The target was a DUF1364 domain-containing protein, and the sequence used may be only one domain of it. The binder was an antibody Fv, a heavy and a light variable domain, numbered sequentially along each chain.

Target sequence: MSKSNKLRNSARGQECNIRIPSVCNFNPETTILAHVGSGAGWGGKSRDIEGSFCCSACHDAIDGRTRTPFTAIELKLWAKEGAERTREHWEQIGLIKVPA

Starting design: VH: EVQLVQSGAEVKKPGESLKISCKGSGYSLTDRHAGWVRQMPGKGLEWMGIIYPDNSISRYSPSFQGQVTISADKSISTAYLQWSSLKASDTAMYYCARQNADEVLSYFWGQGTLVTVSS VL: DIQMTQSPSSLSASVGDRVTITCRASQSVSRALNWYQQKPGKAPKLLIYAASNLQSGVPSRFSGSGSGTDFTLTISSLQPEDFATYYCQQLRALPYTFGQGTKVEVK

Predicted structure:
Amino acid sequence: MSKSNKLRNSARGQECNIRIPSVCNFNPETTILAHVGSGAGWGGKSRDIEGSFCCSACHDAIDGRTRTPFTAIELKLWAKEGAERTREHWEQIGLIKVPA
Amino acid sequence: EVQLVQSGAEVKKPGESLKISCKGSGYSLTDRHAGWVRQMPGKGLEWMGIIYPDNSISRYSPSFQGQVTISADKSISTAYLQWSSLKASDTAMYYCARQNADEVLSYFWGQGTLVTVSS
Amino acid sequence: DIQMTQSPSSLSASVGDRVTITCRASQSVSRALNWYQQKPGKAPKLLIYAASNLQSGVPSRFSGSGSGTDFTLTISSLQPEDFATYYCQQLRALPYTFGQGTKVEVK
């Protein structure tokens, strides 16, 4: 099993880290590792290490499948905050290494 | 076109149980939040909690955690608020609010249910 | 919990006045803020969602502005039907707390 498979599998049962206001469904059973890092024009490839635990509702909003009153910049900010929380989680459980 | 109809006013005694309802009509709300708000006589609005009807996961304000139960029956588009043992301090108006399917920060409100608890 | 503080708690105004009500959050809520109007004996009515979006059917004399921690509801020319209590609510993070309300009364 690759290191990326371990990162993706770690999302199972976790709370959403993106938490888009009023969008988040609170359901840890829908949580996946969403690729929220920006490649070329948001649709670029992102490594799993840059991803965030994301519920199905927040994922739909980020991918533009559901309408929100939020701008693309606001959604991107929350996705980046989610990725930061997700990396912190991986550090705390020892799935990735911290220099300090 | 979207309407929320709450159950009628209740007069209860301390220690009795109660379950009040909020029924949506005209569409499915399976992927949308429903919430409850308390307004004590002469006071402001207090957010009590929210439920996601598809999976029945509830989240509560700390002030109401363990004090009430929020539930839903998605098959009839109905959310519920219930007490196992009412107190006189539960006397208030109770509103439901349900998320608009098209505008996630826009909510429709029910007409309110007056609950009176007195000896 | 994010606390919401409205100012003023009450105000007296005449028909035709410009009325400004403010709401301050204890931490940033971005634009996840709603404004409601409530008249005695009635359910709250949504006026503004996401800080500045006018709800369908609400008169254009109502407007909202702000982002982050400081928000304003403005009534450009107060009408007789606008005497009511106004509430803000943040929807950034659970619990989705309300401000304490601002009562707009006849001068």
């Amino acid at each position: 099993m690759s290191k990326s498979n371990k990162l993706r599998n770690s999302a199972r049962g976790q709370e959403c880290n993106i938490r888009i206001p009023s969008v988040c469904n609170f359901n840890p059973e829908t949580t996946i590792l969403a690729h929220v890092g920006s490649g070329a024009g948001w649709g670029g490839k992102s490594r799993d290490i840059e991803g965030s635990f994301c519920c199905s509702a927040c994922h739909d909003a980020i991918d533009g499948r559901t309408r929100t009153p939020f701008t693309a910049i606001e959604l991107k900010l929350w996705a980046k905050e989610g990725a930061e929380r997700t990396r912190e989680h991986w550090e705390q459980i020892g799935l990735i290494k911290v220099p300090a | 076109e979207v309407q929320l109809v709450q159950s009628g006013a209740e007069v209860k005694k301390p220690g009795e149980s109660l379950k009040i309802s909020c029924k949506g009509s005209g569409y499915s709300l399976t992927d949308r939040h429903a919430g409850w708000v308390r307004q004590m006589p002469g006071k402001g609005l207090e957010w009590m909690g929210i439920i996601y009807p598809d999976n029945s996961i509830s989240r509560y304000s700390p002030s109401f955690q363990g004090q009430v139960t929020i539930s839903a029956d998605k098959s009839i588009s109905t959310a519920y608020l219930q007490w196992s043992s009412l107190k006189a301090s539960d006397t208030a108006m109770y509103y439901c609010a349900r998320q608009n399917a098209d505008e996630v920060l826009s909510y429709f409100w029910g007409q309110g249910t007056l609950v009176t608890v007195s000896s | 919990d994010i606390q919401m503080t409205q100012s003023p708690s009450s105000l007296s105004a005449s028909v035709g006045d410009r009325v400004t009500i403010t709401c301050r959050a204890s931490q940033s809520v971005s634009r996840a803020l709603n404004w409601y109007q409530q008249k005695p004996g009635k359910a709250p009515k949504l006026l503004i969602y996401a800080a500045s979006n006018l709800q369908s059917g609400v008169p254009s004399r109502f407007s909202g502005s702000g982002s982050g921690t400081d928000f304003t509801l403005t009534i450009s020319s107060l009408q007789p039907e606008d005497f009511a209590t106004y509430y803000c609510q943040q929807l950034r993070a659970l619990p989705y707390t309300f401000g304490q309300g601002t009562k707009v009364e006849v001068k």

Everything reported here was computed, not measured: the structures were predicted, and each outcome was decided by a model's score for the interface, not by a laboratory assay. Whether any of these designs binds in reality is unknown. Residues labelled heavy or light belong to the binder; all others named below belong to the target.

The starting design sat over a loop running from Pro21 to Asn27, a second loop from Arg67 to Thr71, and a helical face carrying Glu74, Trp78, Glu81 and Arg85. Phe26 was the hub for the heavy chain's CDR-H2, touched by heavy Ile50, Ile57 and Arg59; heavy Arg59 also formed a salt bridge with Glu15. In CDR-H3, heavy Gln99 and Tyr107 hydrogen-bonded to Ser22, heavy Leu105 rested on Ser22, Pro69 and Phe70, and heavy Glu103 paired with Arg67. The light chain covered the helical face, with light Arg31 bridged to Glu74 and light Arg92 to Glu81. This design was the first template.

**Variant 1: heavy Tyr52→Leu + heavy Glu103→Met + light Leu91→Thr**

With these three substitutions, predicted binding was far weaker, and the template was kept. In the template, heavy Tyr52 (CDR-H2) lay against Asn25, heavy Glu103 (CDR-H3) held its salt bridge with Arg67, and light Leu91 (CDR-L3) only grazed Pro21 and Ser22. The model could not place the variant with confidence, so no new contacts can be described. Methionine is uncharged and cannot replace the salt bridge to Arg67, which probably contributed, but the three changes were never separated.

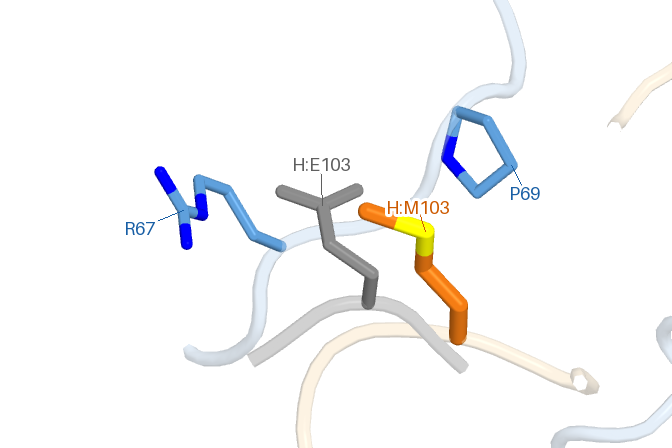
Heavy Glu103→Met near target residues Arg67 and Pro69, with the old side chain gray, the new one orange, the target blue, and the variant laid onto the earlier pose. Each close-up shows one of several predicted models, with close polar atoms joined by dashes; the description keeps to bonds found in a majority of the models.

**Variant 2: light Tyr96→Trp**

Predicted binding was stronger with this single substitution in CDR-L3, and the variant became the template. Light Tyr96 had made only marginal contact with Ser22 and Phe26, whereas light Trp96 lay firmly against Ser22. Tryptophan's larger aromatic surface probably accounts for that firmer contact. The gain was not uniform: heavy Tyr52 now touched Phe26, but heavy His33 no longer did, heavy Arg59 lost its hydrogen bond to the backbone of Phe26, and heavy Val104 moved off Thr68.

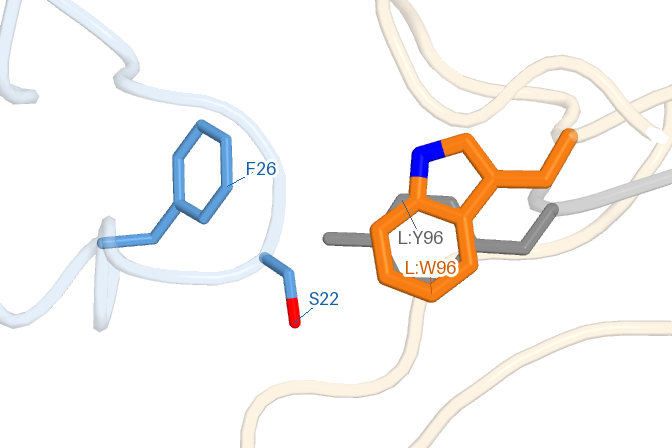
Light Tyr96→Trp beside target residues Ser22 and Phe26.

**Variant 3: heavy Val104→Pro + heavy Tyr107→Trp + light Trp96→Phe**

Predicted affinity fell steeply for this combination, and the template was retained. Heavy Val104 had supplied a backbone hydrogen bond to Ser22 while its side chain covered Val23. Heavy Tyr107, also in CDR-H3, had hydrogen-bonded to Ser22, and light Trp96 had rested on the same residue. All three substitutions therefore disturbed the surroundings of Ser22 at once, and no reliable placement was recovered. Proline's restricted backbone may have disrupted the CDR-H3 loop, but the result cannot be assigned to any one change.

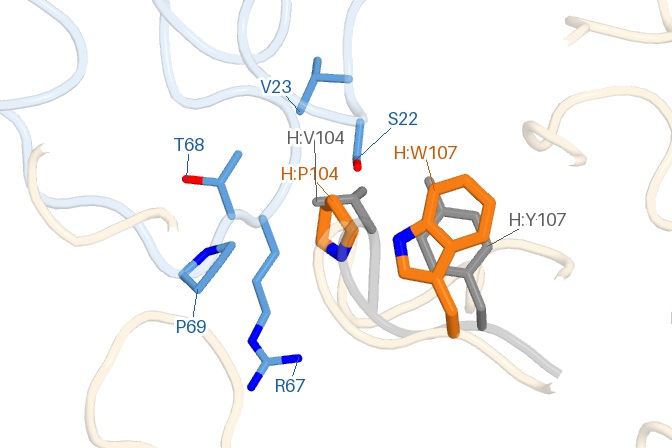
Heavy Val104→Pro and heavy Tyr107→Trp, with target residues Ser22, Val23, Arg67, Thr68 and Pro69.

**Variant 4: heavy Tyr107→Ser**

This substitution alone made predicted binding far weaker, so the template stood. Heavy Tyr107 had one listed contact, its hydrogen bond to Ser22. Serine keeps a hydroxyl group but is much smaller, and it was probably too short to make the same contact. The variant had no dependable predicted pose, which suggests that this position mattered more than its single contact implied.

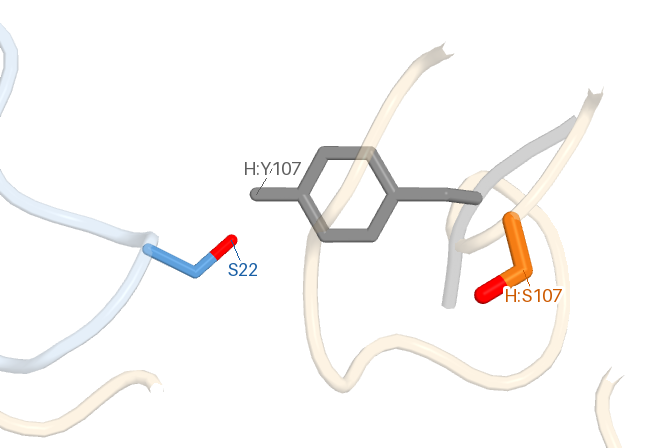
Heavy Tyr107→Ser near target residue Ser22, with the variant laid onto the earlier pose.

**Variant 5: heavy Ser106→Ala**

Predicted affinity was essentially unchanged, and the template was not replaced. Heavy Ser106 lies in CDR-H3 between two residues that did touch the target, yet it had no steady target contact itself, and neither did heavy Ala106. That fits the neutral result: removing a small polar group that faces no target residue should cost little. Heavy His33 regained a hydrogen bond to the backbone of Cys24, without any visible benefit overall.

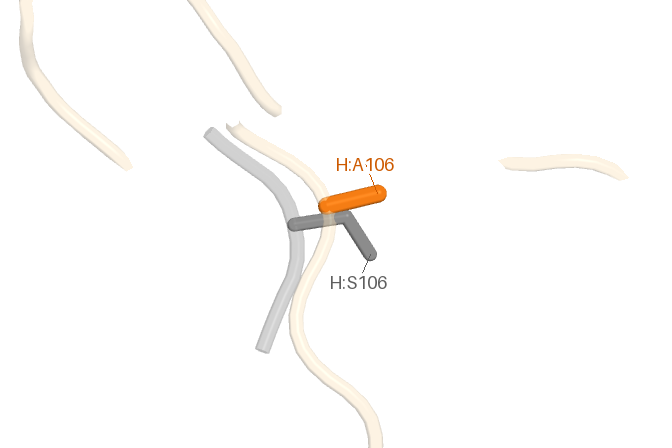
Heavy Ser106→Ala, with no target residue close enough to be drawn.

**Variant 6: heavy Leu105→Pro**

Predicted binding was far weaker, and the template remained in place. Heavy Leu105, near the tip of CDR-H3, had rested on Ser22, Pro69 and Phe70, joining the target's two contact loops. With proline there, the complex was no longer predicted confidently. Proline is also nonpolar, so the loss was probably one of shape and flexibility more than of greasiness.

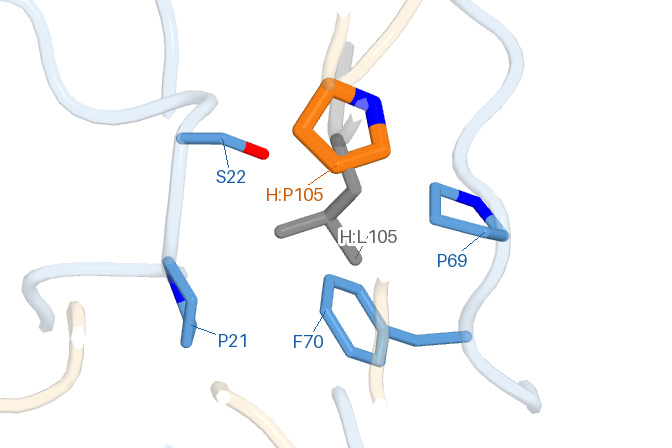
Heavy Leu105→Pro among target residues Pro21, Ser22, Pro69 and Phe70.

**Variant 7: heavy Arg59→Lys**

Predicted affinity rose with this conservative CDR-H2 substitution, and the variant became the template. Heavy Arg59 had formed a salt bridge with Glu15 and lain against Phe26; heavy Lys59 did both as well. Lysine keeps the positive charge that Glu15 calls for, which explains why nothing was lost. The listed contacts do not explain why the prediction improved.

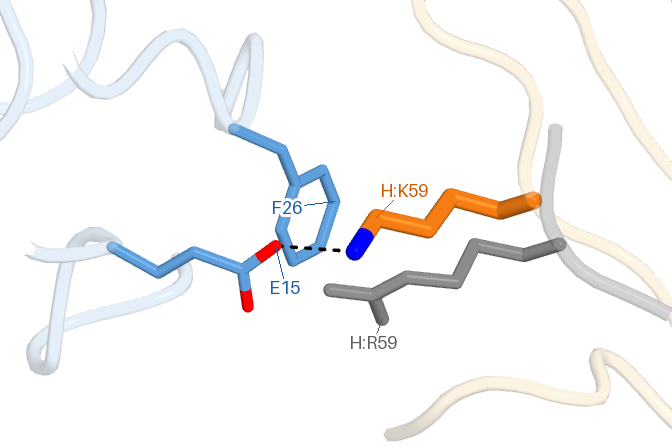
Heavy Arg59→Lys with target residues Glu15 and Phe26.

**Variant 8: light Leu94→Gly**

Predicted binding was weaker, and the template was kept. Light Leu94, in CDR-L3, had covered Phe26 from the light-chain side. Glycine has no side chain, and light Gly94 had no steady contact with the target. The likely cause was this loss of nonpolar cover over an exposed aromatic ring. The complex was still predicted in a defined pose, so the damage was real but limited.

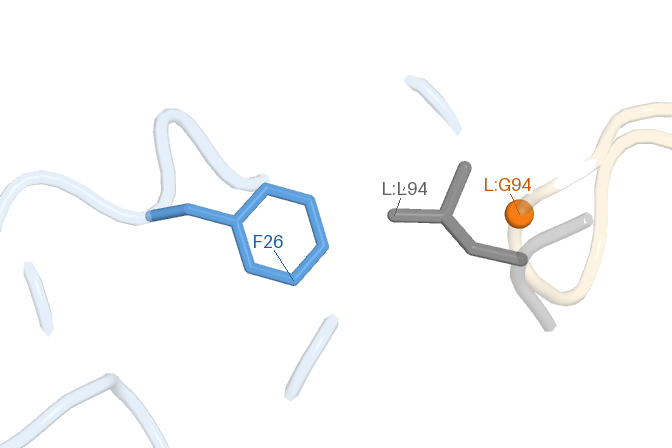
Light Leu94→Gly near target residue Phe26.

**Variant 9: light Arg92→Tyr**

Here too predicted affinity fell, and the template was unchanged. Light Arg92 (CDR-L3) had lain against Trp78 and formed a salt bridge with Glu81, although it also sat close to the like-charged Arg85. Light Tyr92 kept the contact with Trp78 but had only a hydrogen bond to Glu81. Replacing a charged pairing with a neutral one probably cost more than was gained by removing the positive charge near Arg85.

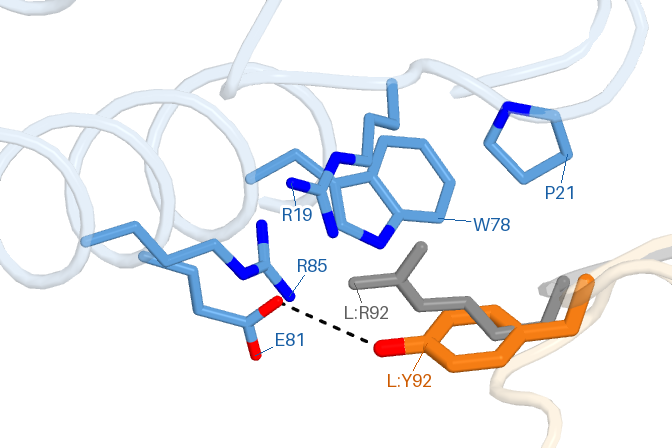
Light Arg92→Tyr among target residues Arg19, Pro21, Trp78, Glu81 and Arg85.

**Variant 10: light Arg31→His**

Predicted binding was weaker, and the template was retained. In CDR-L1, light Arg31 had joined two parts of the target, with a hydrogen bond to the backbone of Pro69 and a salt bridge with Glu74. Light His31 kept only the Glu74 side, through a hydrogen bond and close contact. Histidine is shorter and often uncharged, so it was probably a poorer partner for both sites at once. On the heavy chain, Tyr52 also lost its hydrogen bond to the backbone of Cys24 and its contact with Phe26.

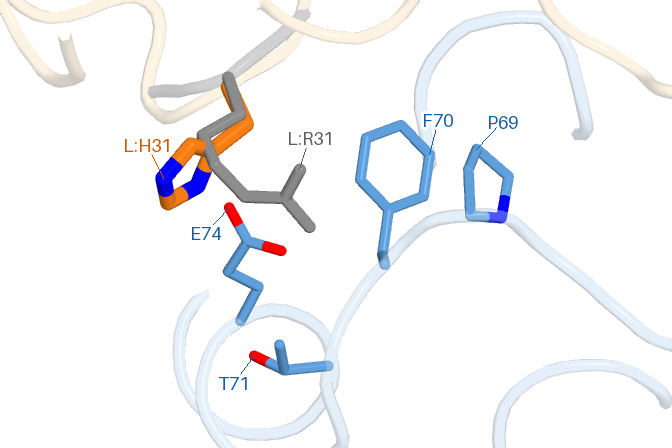
Light Arg31→His with target residues Pro69, Phe70, Thr71 and Glu74.

**Variant 11: light Arg31→Asn + light Tyr49→Phe + light Leu91→Phe**

Predicted affinity dropped severely with these three light-chain substitutions, leaving the template as it was. Light Arg31 again had the most to lose, since neutral asparagine cannot form the salt bridge with Glu74. Light Tyr49, a framework residue, had only brushed Pro69, and light Leu91 had made slight contact with Pro21 and Ser22. The loss of charge at position 31 is a plausible contributor, but no trustworthy pose emerged, and the shares of the three changes remain unknown.

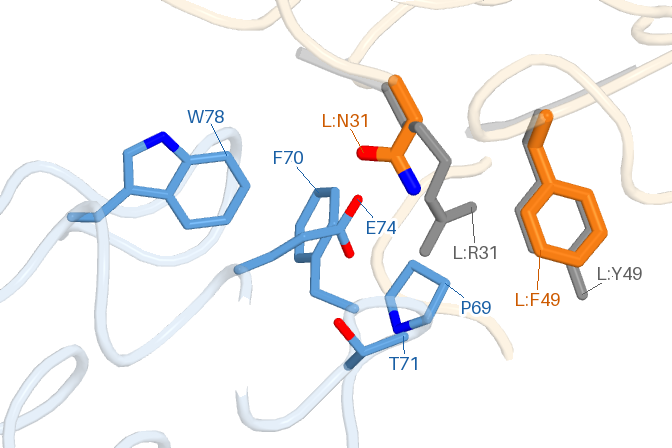
Light Arg31→Asn and light Tyr49→Phe near target residues Pro69, Phe70, Thr71, Glu74 and Trp78, with the variant laid onto the earlier pose.

**Variant 12: heavy Ile57→Phe**

Predicted binding was far weaker from this one substitution, and the template held. Heavy Ile57, in CDR-H2, had rested on Asn27 at the edge of the Phe26 loop. Phenylalanine is also nonpolar but considerably larger, so crowding is the likeliest reason that the model lost confidence in the complex.

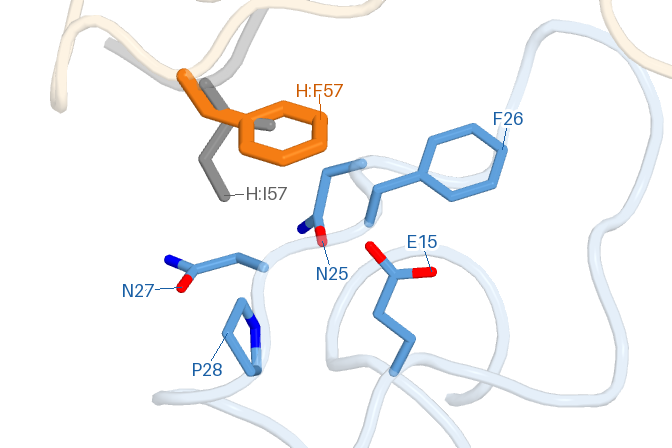
Heavy Ile57→Phe among target residues Glu15, Asn25, Phe26, Asn27 and Pro28, with the variant laid onto the earlier pose.

**Variant 13: light Leu94→Met**

Predicted affinity held level, so the template was not replaced. Light Met94 covered Phe26 just as light Leu94 had, and both side chains are nonpolar and of similar size, which probably explains the result. The heavy chain shifted its contacts: His33 gained a hydrogen bond to the backbone of Cys24, Ile50 touched Phe26, and Asn55 hydrogen-bonded to the backbone of Asn25, while Tyr52 lost its contacts with Cys24 and Phe26.

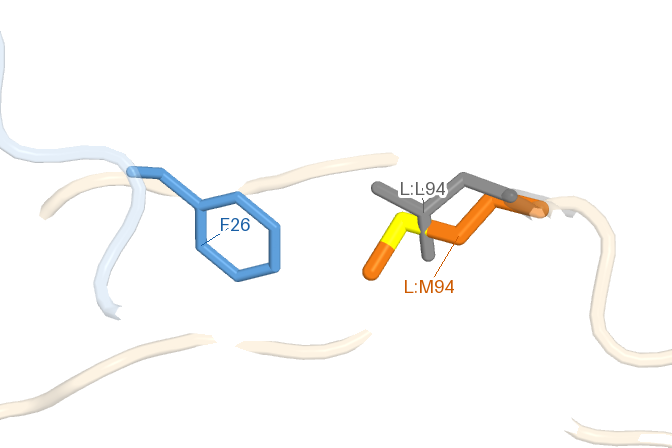
Light Leu94→Met near target residue Phe26.

**Variant 14: heavy Ile57→Tyr + light Arg31→Lys + light Leu91→Val**

This combination made predicted binding far weaker, and the template stayed. It placed another large aromatic residue at heavy position 57, where isoleucine had rested on Asn27; crowding may again have contributed. Lysine at light position 31 kept the positive charge opposite Glu74, while light Leu91 had been only a marginal contact. With no confident placement and three simultaneous changes, the result does not show whether lysine could replace light Arg31.

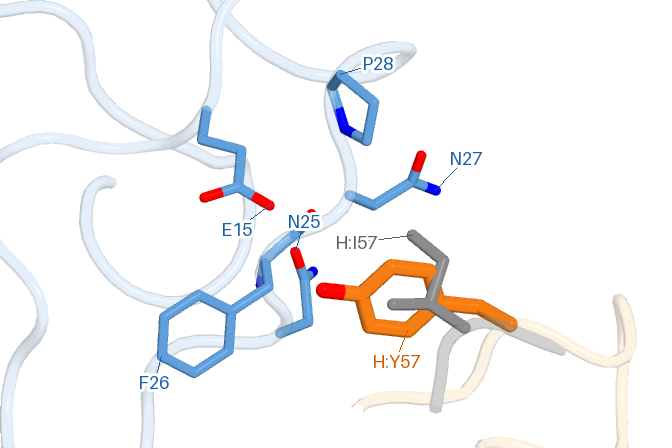
Heavy Ile57→Tyr among target residues Glu15, Asn25, Phe26, Asn27 and Pro28, with the variant laid onto the earlier pose.

**Variant 15: heavy Tyr52→Leu + heavy Ile57→Thr + light Arg92→Trp**

Predicted affinity collapsed, and the template was kept. Heavy Tyr52 had hydrogen-bonded to the backbone of Cys24 and lain against Asn25 and Phe26; heavy Ile57 had touched Asn27; light Arg92 had bridged to Glu81 and covered Trp78. Leucine cannot hydrogen-bond through its side chain, and tryptophan carries no charge to pair with Glu81. Both losses probably hurt, but they cannot be weighed separately, and the predicted pose was unreliable.

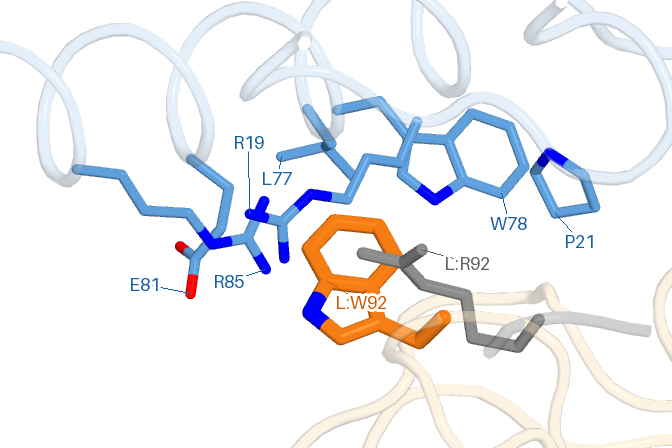
Light Arg92→Trp among target residues Arg19, Pro21, Leu77, Trp78, Glu81 and Arg85.

**Variant 16: heavy Lys59→Arg + heavy Leu105→Gly + heavy Tyr107→Trp**

Predicted binding was again far weaker, and the template was unchanged. The first substitution restored the arginine present in the starting design, which had supported a confident pose, so it is unlikely to explain a loss this large. The other two altered CDR-H3: glycine removed the side chain that had rested on Ser22, Pro69 and Phe70, and tryptophan replaced the tyrosine that had hydrogen-bonded to Ser22. Losing the leucine side chain probably mattered, though the two CDR-H3 changes were not tested apart.

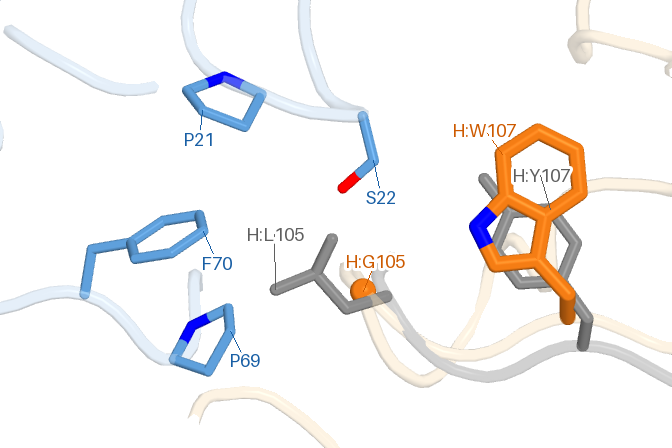
Heavy Leu105→Gly and heavy Tyr107→Trp near target residues Pro21, Ser22, Pro69 and Phe70.

**Variant 17: heavy Tyr52→Asn + light Ser30→Glu + light Leu94→Phe**

Predicted binding was far stronger with these three substitutions, and the variant became the template. Heavy Asn52 hydrogen-bonded to the backbone of Asn25, where heavy Tyr52 had used that of Cys24, and it still touched Phe26. Light Glu30 hydrogen-bonded to Trp78 and reached Glu74 and Leu77, whereas light Ser30 had touched only Trp78. Light Phe94 kept the cover over Phe26. Heavy His33, Ile50 and Ile57 also closed in on Phe26, so a fuller nonpolar and aromatic surround there may underlie the gain. No single substitution can be credited.

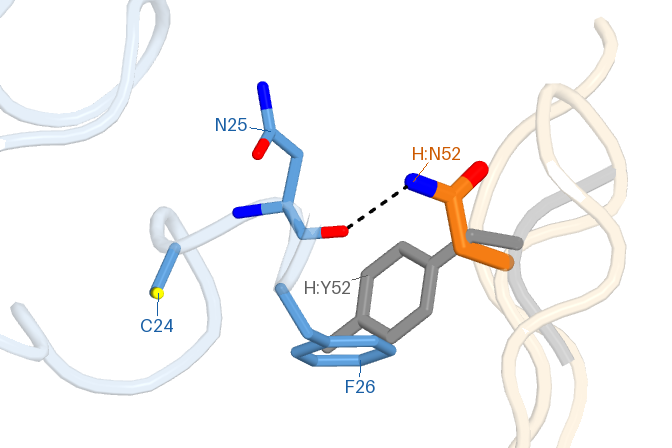
Heavy Tyr52→Asn with target residues Cys24, Asn25 and Phe26.

**The final design**

The last variant was the best design overall, with predicted binding far stronger than that of the starting design. It carried five substitutions: heavy Tyr52→Asn and Arg59→Lys, and light Ser30→Glu, Leu94→Phe and Tyr96→Trp. Its interface was predicted with confidence.

Final design: VH: EVQLVQSGAEVKKPGESLKISCKGSGYSLTDRHAGWVRQMPGKGLEWMGIINPDNSISKYSPSFQGQVTISADKSISTAYLQWSSLKASDTAMYYCARQNADEVLSYFWGQGTLVTVSS VL: DIQMTQSPSSLSASVGDRVTITCRASQSVERALNWYQQKPGKAPKLLIYAASNLQSGVPSRFSGSGSGTDFTLTISSLQPEDFATYYCQQLRAFPWTFGQGTKVEVK

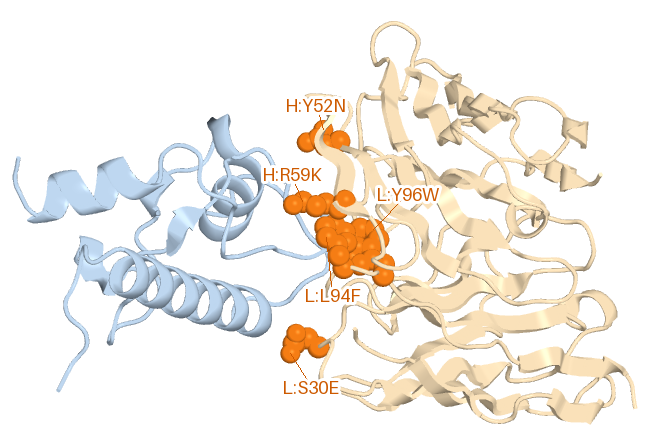
The whole final complex, with the target pale blue, the binder pale orange, and the side chains that differ from the starting design shown as orange spheres.

**What this target wants from a binder**

The predictions favored enclosing Phe26. In the final design, heavy His33, Ile50, Asn52, Ile57 and Lys59 met it from one chain and light Phe94 from the other. Light position 94 called for a nonpolar side chain: leucine and methionine were equivalent, glycine was worse, and phenylalanine appeared only in the successful combination. Heavy position 57 was best left as isoleucine, since phenylalanine alone was very damaging. At heavy position 52, asparagine succeeded in company, while leucine appeared only in failed combinations.

Around Ser22, the predictions favored keeping heavy Tyr107 and Leu105, as single substitutions at each were severely harmful. Tryptophan at light position 96 improved on tyrosine.

Charge was best matched to the target. A positive residue at heavy position 59 suited Glu15, with lysine preferred to arginine. Light Arg31 and Arg92 suited Glu74 and Glu81, and their tested single replacements, histidine and tyrosine, weakened the prediction. Heavy Glu103 faced Arg67, though its importance was tested only alongside other changes. Light Glu30 was part of the best design despite lying close to the acidic Glu74, so its own value remains uncertain.

The predictions therefore advise against proline at heavy position 105, bulky aromatics at heavy position 57, and neutral replacements for the light-chain arginines. Heavy Ser106, which had no steady target contact, tolerated alanine and appears to be a freer position.